Nanobody variants against a bacterial UspA domain-containing protein

The target was a bacterial UspA domain-containing protein: MKILVGYDGTNAAKEALNLVKMHAKSFGATVDIVTSMEKGTENERERIEQAERGLEWAKSLFEDDNLECNTHLLIRGLAPGEDLVQFAEENQVDEIVVGVKRRSKVGKLLMGSTAQFIILQASCPVVSVK

The starting binder was a nanobody: QLQLVESGGGLVQAGGSMRLSCAASGSSSSYMGGWHRQAPGKQRELVAAIINGGTKYDDSVKGRFTISRDNTKNTVYLQMNSLKVEDTAVYYCARPDYSDGGTLYWGQGTQVTVSS

Folding the sequences together gives this model.
Amino acid sequence: MKILVGYDGTNAAKEALNLVKMHAKSFGATVDIVTSMEKGTENERERIEQAERGLEWAKSLFEDDNLECNTHLLIRGLAPGEDLVQFAEENQVDEIVVGVKRRSKVGKLLMGSTAQFIILQASCPVVSVK
Amino acid sequence: QLQLVESGGGLVQAGGSMRLSCAASGSSSSYMGGWHRQAPGKQRELVAAIINGGTKYDDSVKGRFTISRDNTKNTVYLQMNSLKVEDTAVYYCARPDYSDGGTLYWGQGTQVTVSS
């Protein structure tokens, strides 16, 4: 059993990690933490290093619970939503968890294009976390 | 709030079979569920789980227990065969509510007693 969580360092993504930890503990699932970057050019070196540190921090949240957790920095020329959906299919992921940011002044949930793409295109269940 | 109704427990002789059911009431559908058990004086332990098409079993029940689901009834099942006295415990189901951000809900528990 495998759960994929998209991580971009936002507070919504951190809440997604908390949900994934609860699900992985309760169902004995392994966790793949994925950060997707469309480009990895020389100009992106600091962003790559920051992403790697972010993934290390995210992985550390799973160490105390004896959970199998792997991190992946994907630089494959794909938009993040496409990249996560493709990764999920390639690795036979059973659940995708993504963070979404509340953006409406009236409390409506507004999704970014990445989350919308994943929800519409993924072949497995998708959980959105705010 | 998602409510989980566990049923099917009771008394059974060793070597016998029993099926537990965990029906979710509410408007949410769920693709995952799990069964935990707690014997007297022991910690609660994961017995079996199902996520979409994937399953996991504790080593002590592999080959004897089968987890399944019926999405049309929003119900997760645990088929328990070749029951042993050591399977005696309170069995709890856990299921996420996707309409509530994947919040995990637990049933009240159902007693399974295996007599020798």
């Amino acid at each position: 059993m495998k759960i994929l969580v998209g991580y971009d360092g936002t507070n919504a993504a951190k809440e997604a990690l908390n949900l994934v930890k609860m699900h992985a503990k309760s169902f004995g699932a392994t966790v793949d933490i994925v950060t997707s970057m469309e480009k990895g050019t020389e100009n992106e070196r600091e962003r790559i290093e920051q992403a790697e540190r972010g993934l290390e921090w995210a992985k550390s949240l799973f160490e105390d619970d004896n959970l199998e957790c792997n991190t992946h920095l994907l630089i494959r020329g794909l938009a993040p939503g496409e990249d996560l959906v493709q990764f999920a299919e390639e690795n036979q992921v059973d659940e995708i968890v993504v963070g979404v940011k509340r953006r409406s002044k009236v409390g409506k949930l507004l999704m970014g294009s990445t989350a919308q793409f994943i929800i519409l295109q993924a072949s497995c269940p998708v959980v959105s976390v705010k | 709030q998602l409510q989980l109704v566990e049923s099917g427990g009771g008394l059974v002789q060793a070597g016998g079979s029993m099926r537990l059911s965990c029906a979710a009431s509410g408007s949410s559908s769920s693709y995952m569920g799990g069964w935990h058990r707690q014997a007297p004086g022991k910690q609660r332990e994961l017995v079996a789980a199902i996520i979409n098409g994937g399953t996991k079993y504790d080593d002590s029940v592999k080959g004897r227990f089968t987890i399944s689901r019926d999405n049309t009834k929003n119900t997760v099942y645990l088929q328990m065969n070749s029951l042993k006295v050591e399977d005696t415990a309170v069995y709890y189901c856990a299921r996420p509510d996707y309409s509530d951000g994947g919040t995990l809900y637990w049933g009240q528990g159902t007693q399974v007693t295996v007599s020798s």

The site combined a helix of the target (L19, M22, H23, S26, F27) with strand residues (I3, E95, V127) and loop residues (M1, G28, A29, D94, C124, P125). At the start, the binder's M32, L46, A49, I51, P96 and L104 surrounded target F27, while its CDR2 loop also reached target M1 and D94. Numbering is sequential along each chain and follows no antibody scheme. All structures and changes in binding were computed predictions, and none was checked by experiment.

Trial 1 made T103K in CDR3, and the variant ranked higher than the start, becoming the baseline for what followed. The threonine had only grazed target M22, and the lysine held no steady contact at all, so the contacts did not explain the gain.

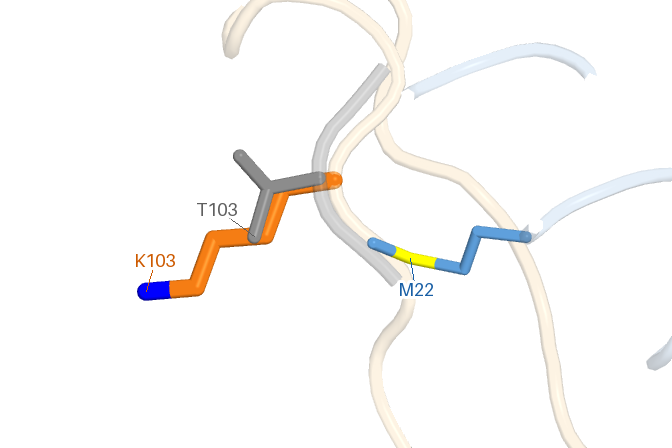
T103K beside target M22, with the old side chain in gray, the new one in orange and the target in blue. The close-ups each come from a single predicted structure, whose polar contacts are dashed; the text goes by what most predictions agree on, which may be fewer bonds.

Trial 2 combined M32Y, R95W and G102V, and scored far below the baseline. Binder M32 had rested against target F27 and E95, the backbone of G102 had hydrogen-bonded to target H23, and R95 had had no steady partner. The variant could not be placed confidently on the target. Every mutation added bulk, so crowding was plausible, but none could be blamed individually.

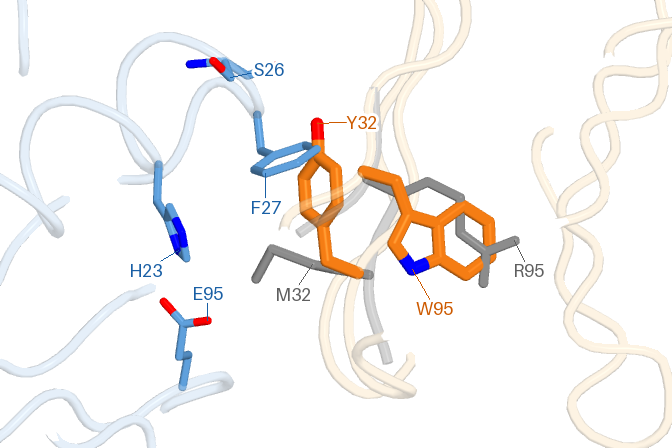
M32Y and R95W laid onto the earlier design's pose, with target H23, S26, F27 and E95.

Trial 3, with G34E, K56R and Y98N, ranked far worse. In the baseline, G34 lay just within reach of target F27, K56 leaned on target M1 and G28, and Y98 hydrogen-bonded to target E95 while touching P125 and V127. No reliable arrangement of the complex emerged. An acid near a phenylalanine or the loss of the tyrosine ring could each have been costly.

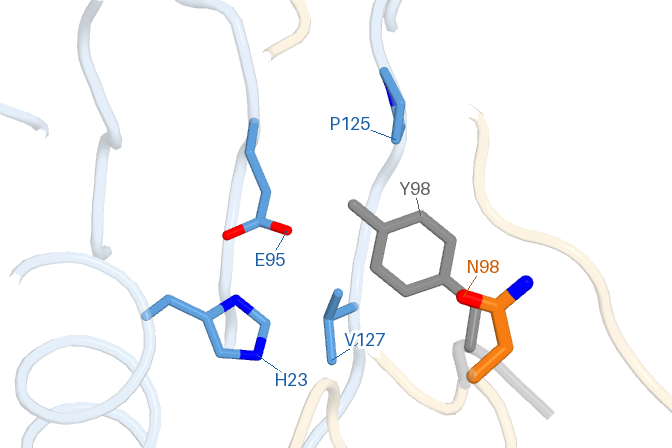
Y98N laid onto the earlier design's pose, with target H23, E95, P125 and V127.

Trial 4 introduced G54R in CDR2 and scored above the baseline. Where glycine had only brushed target M1 and D94, arginine lay against both and formed a salt bridge with D94. That pairing of opposite charges probably helped. Elsewhere, binder Y98 gained contact with target H23, and binder M32 lost it with target E95. The baseline now carried T103K and G54R.

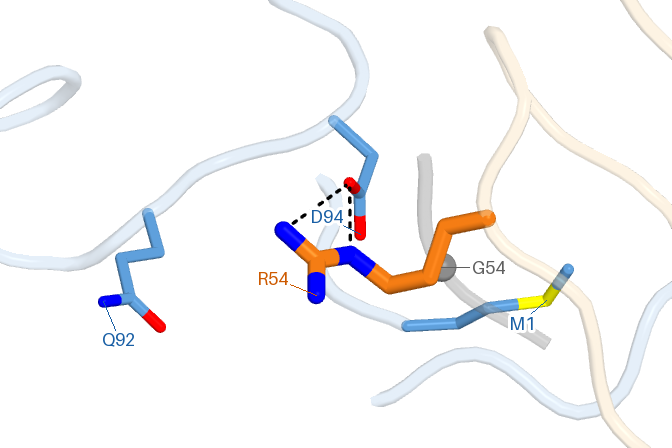
G54R with target M1, Q92 and D94.

In trial 5, I51L in CDR2 ranked about level with the baseline and was not kept. Leucine met target M1 and D94 as isoleucine had, although binder Y98 slipped away from target H23. The position appeared to accept either of these equally sized hydrophobic side chains.

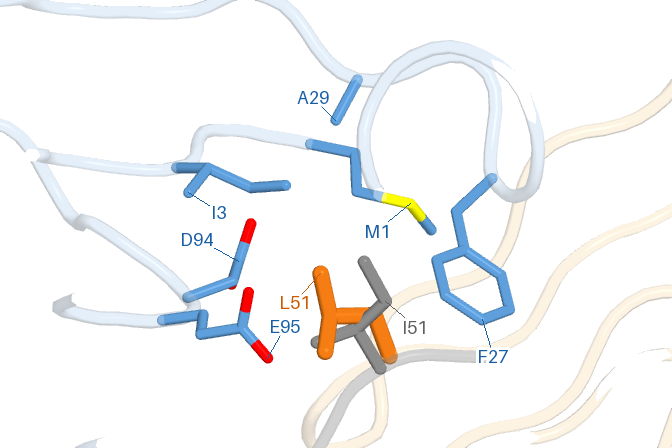
I51L among target M1, I3, F27, A29, D94 and E95.

Trial 6 tested Y31H in CDR1, which left the ranking essentially unchanged. Tyrosine had touched target E95 and P125 and hydrogen-bonded to E95. Histidine kept the packing without the bond, and binder P96 picked up target H23. A ring against this surface may have mattered more than the bond itself. The baseline kept its tyrosine.

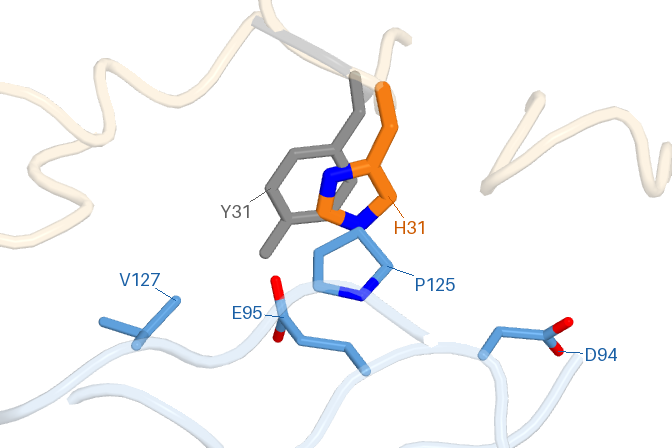
Y31H with target D94, E95, P125 and V127.

G102N, in CDR3, was trial 7, and it scored about the same as the baseline. Glycine's backbone hydrogen bond to target H23 gave way to asparagine contacts with target L19 and V127. Binder Y98 and L104 both lost touch with target H23, and Y98 lost its bond to target E95. Gains and losses seemed to cancel, and the mutation was dropped.

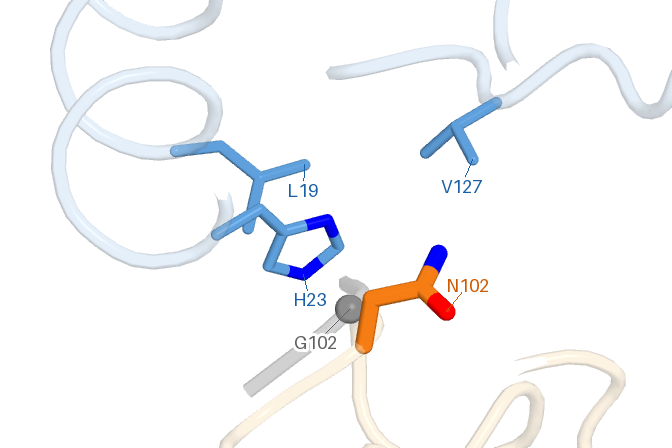
G102N with target L19, H23 and V127.

Trial 8 made M32H in CDR1 and ranked on a par with the baseline, which stayed in place. Methionine's hydrophobic contact with target F27 was exchanged for a histidine hydrogen bond to target E95. Binder I51, N52 and Y98 gained contact with target F27, D94 and P125, respectively, while Y98 left target H23. This looked like an even trade.

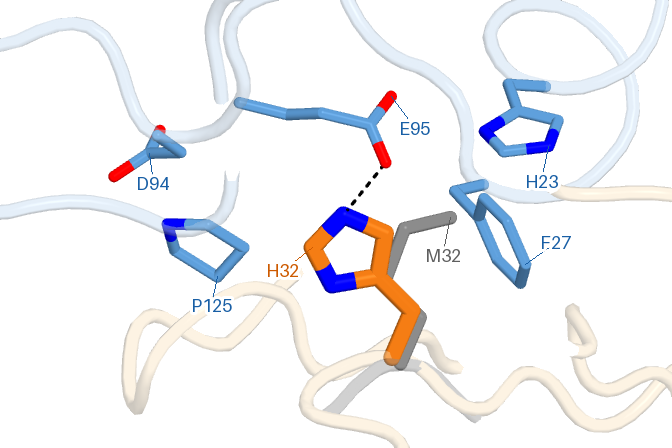
M32H with target H23, F27, D94, E95 and P125.

In trial 9, G33F in CDR1 made no clear difference to the ranking and was not carried forward. Despite its size, phenylalanine only skimmed target F27, as glycine had. Binder I51 gained contact with that ring, and target H23 gained binder P96 while losing L104. The added side chain apparently found little target surface to cover.

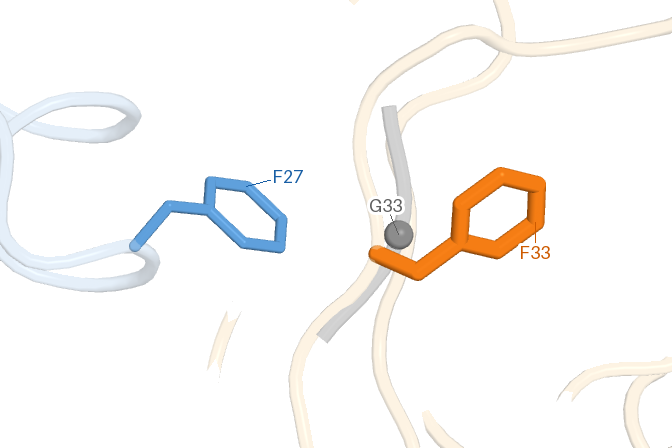
G33F beside target F27.

Trial 10, N52M in CDR2, ranked lower than the baseline. Both side chains sat against target P125 and nothing shifted elsewhere, so the contacts left the drop unexplained. A short polar residue may simply have suited the neighbourhood of the target's acidic D94 better.

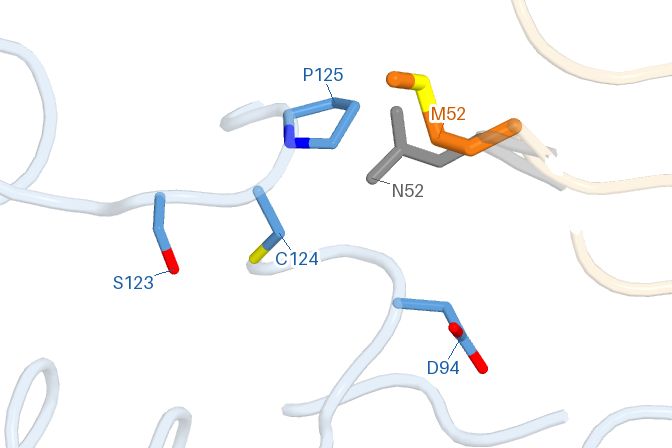
N52M with target D94, S123, C124 and P125.

Trial 11 brought together M32Q, I51H and R54H, and ranked far lower. The original residues had supplied packing on target F27 from position 32, packing on target M1 and D94 from positions 51 and 54, and the arginine's salt bridge. The variant had no trustworthy modelled placement. Making hydrophobic positions polar while removing a full positive charge may have been too much at once, though the separate effects were unknown.

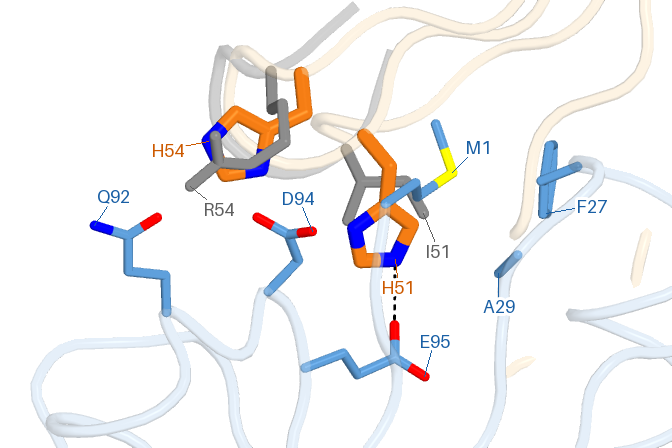
I51H and R54H with target M1, F27, A29, Q92, D94 and E95.

With A49L in CDR2, trial 12 scored below the baseline. Leucine touched target M1 and F27 just as alanine had, but its surroundings changed. Binder H36 shifted its packing from target S26 to F27, binder M32 reached target M1, and binder R54 no longer lay against target M1 or D94. The larger side chain probably disturbed an already snug fit.

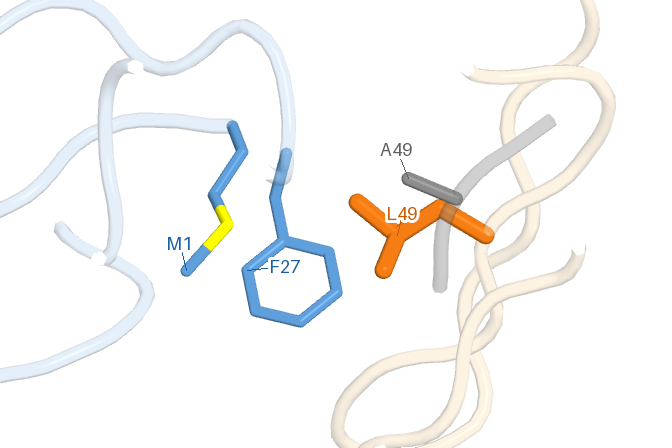
A49L with target M1 and F27.

Trial 13 made R54M and ranked worse. Methionine is long and flexible like arginine, but uncharged. It lost the salt bridge and scarcely reached target M1 and D94, while binder Y98 lost contact with target H23. This suggested that length alone was not what arginine had contributed.

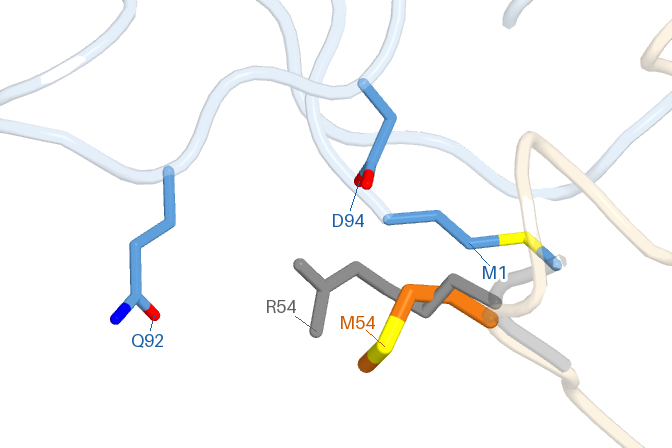
R54M with target M1, Q92 and D94.

Y31V, G34D and R54L entered together in trial 14, which scored far below the baseline. They removed the tyrosine that met target E95 and P125, put an acid near target F27, and took away the arginine paired with target D94. No convincing complex was predicted. As in trial 3, an acid at position 34 accompanied a large fall, but it was never tested alone.

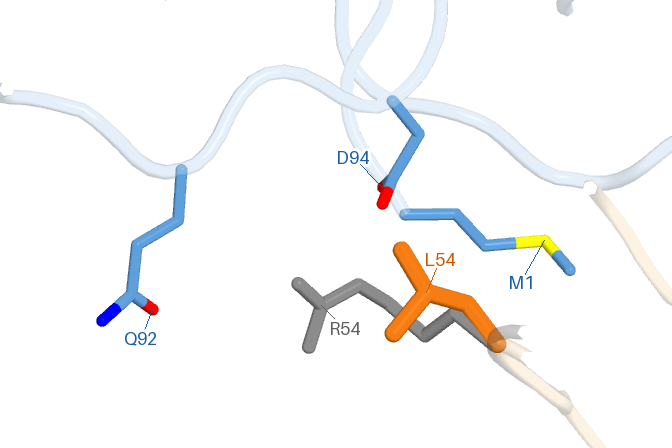
R54L laid onto the earlier design's pose, with target M1, Q92 and D94.

Trial 15 reversed a charge with K103E and ranked lower. Both residues made only glancing contact with target L19 and M22, while target H23 gained binder P96 and lost L104. Direct contacts explained little. Because lysine outranked both threonine and glutamate, a longer-range preference for positive charge was one possible reading.

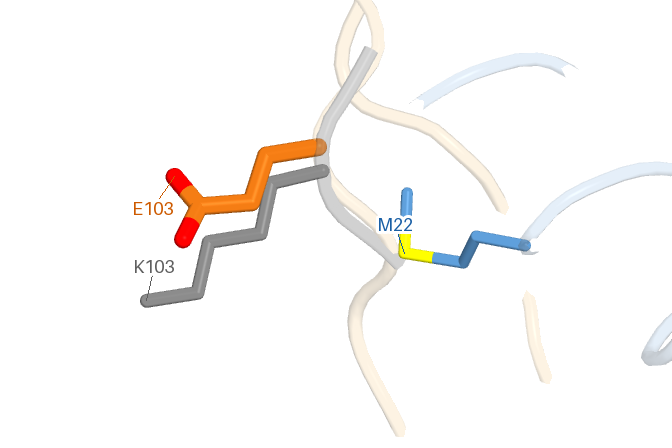
K103E beside target M22.

In trial 16, R54N scored roughly even with the baseline, so arginine stayed. Asparagine replaced the salt bridge and packing with a hydrogen bond to target D94. Binder M32 regained target E95, and binder Y98 lost target H23. Set beside the methionine result, this implied that a polar bond to D94 counted for more than charge or length.

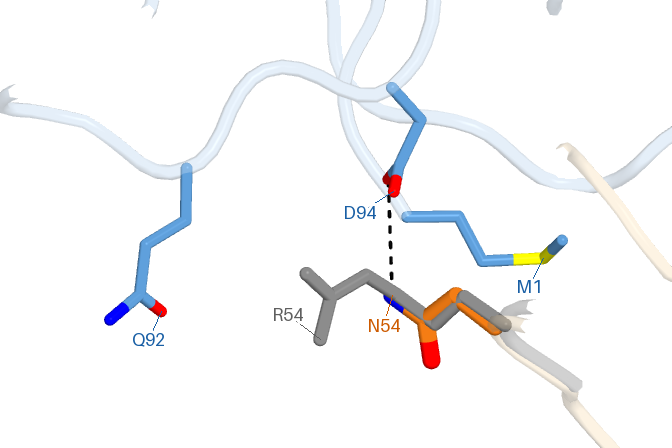
R54N with target M1, Q92 and D94.

Trial 17 combined G53R, R54G and G102Y, and ranked higher, becoming the baseline. Position 53 went from no steady contact to a light touch on target D94. Position 54 gave up its salt bridge and packing, but the glycine backbone hydrogen-bonded to D94 instead. Tyrosine at 102 lay against target L19 and V127 and, unlike asparagine, preserved the backbone bond to target H23. Binder I51 gained target I3 and F27, and binder N52 gained target D94. Binder A49 and K56 lost target M1, and K56 also lost its bond to the backbone of target G28. The tyrosine's added coverage was a plausible contributor, but no variant isolated any of these mutations.

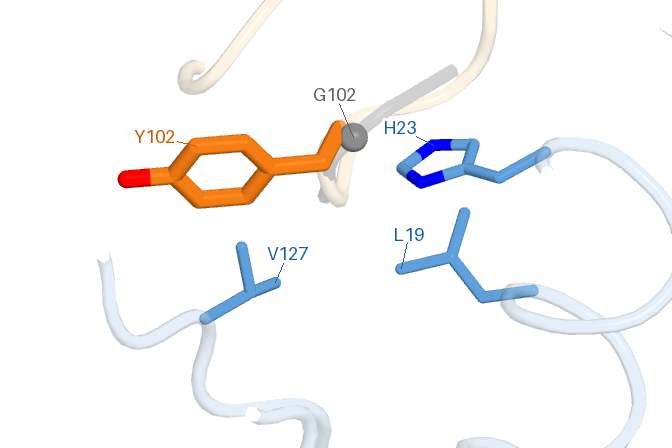
G102Y with target L19, H23 and V127.

The design from trial 17 was the best overall and ranked far above the start: QLQLVESGGGLVQAGGSMRLSCAASGSSSSYMGGWHRQAPGKQRELVAAIINRGTKYDDSVKGRFTISRDNTKNTVYLQMNSLKVEDTAVYYCARPDYSDGYKLYWGQGTQVTVSS

It differed from the start by G53R, G102Y and T103K, position 54 having returned to glycine. Its interface was predicted with moderate confidence.

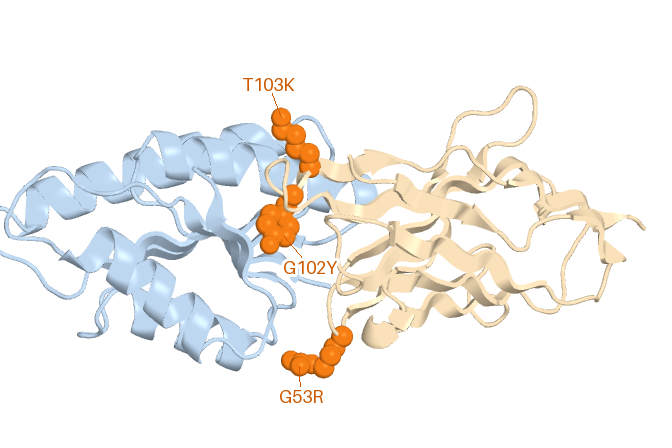
The whole final complex, with the target in pale blue, the binder in pale orange and the side chains that differ from the start as orange spheres.

Taken together, the predictions favored a hydrophobic cradle around target F27, formed in the best design by binder M32, L46, A49, I51, A94 and L104, with binder H36 bonded to the backbone of target S26. Position 49 did better small, position 51 accepted isoleucine or leucine, and position 32 tolerated a histidine that bonded to target E95. Beside target P125, tyrosine or histidine served at position 31, and asparagine was preferred to methionine at 52.

Around that core, the predictions favored a polar bond from position 54 to target D94, whether through arginine, asparagine or the glycine backbone. They also favored lysine at 103 and, at least alongside R53 and G54, a tyrosine at 102 that covered target L19 and V127 while keeping its bond to H23. The changes to avoid for predicted binding were added bulk at 49, methionine at 52 or 54, and an acid at 103. Acids at 34 remained suspect, although the evidence against them came only from combined mutations.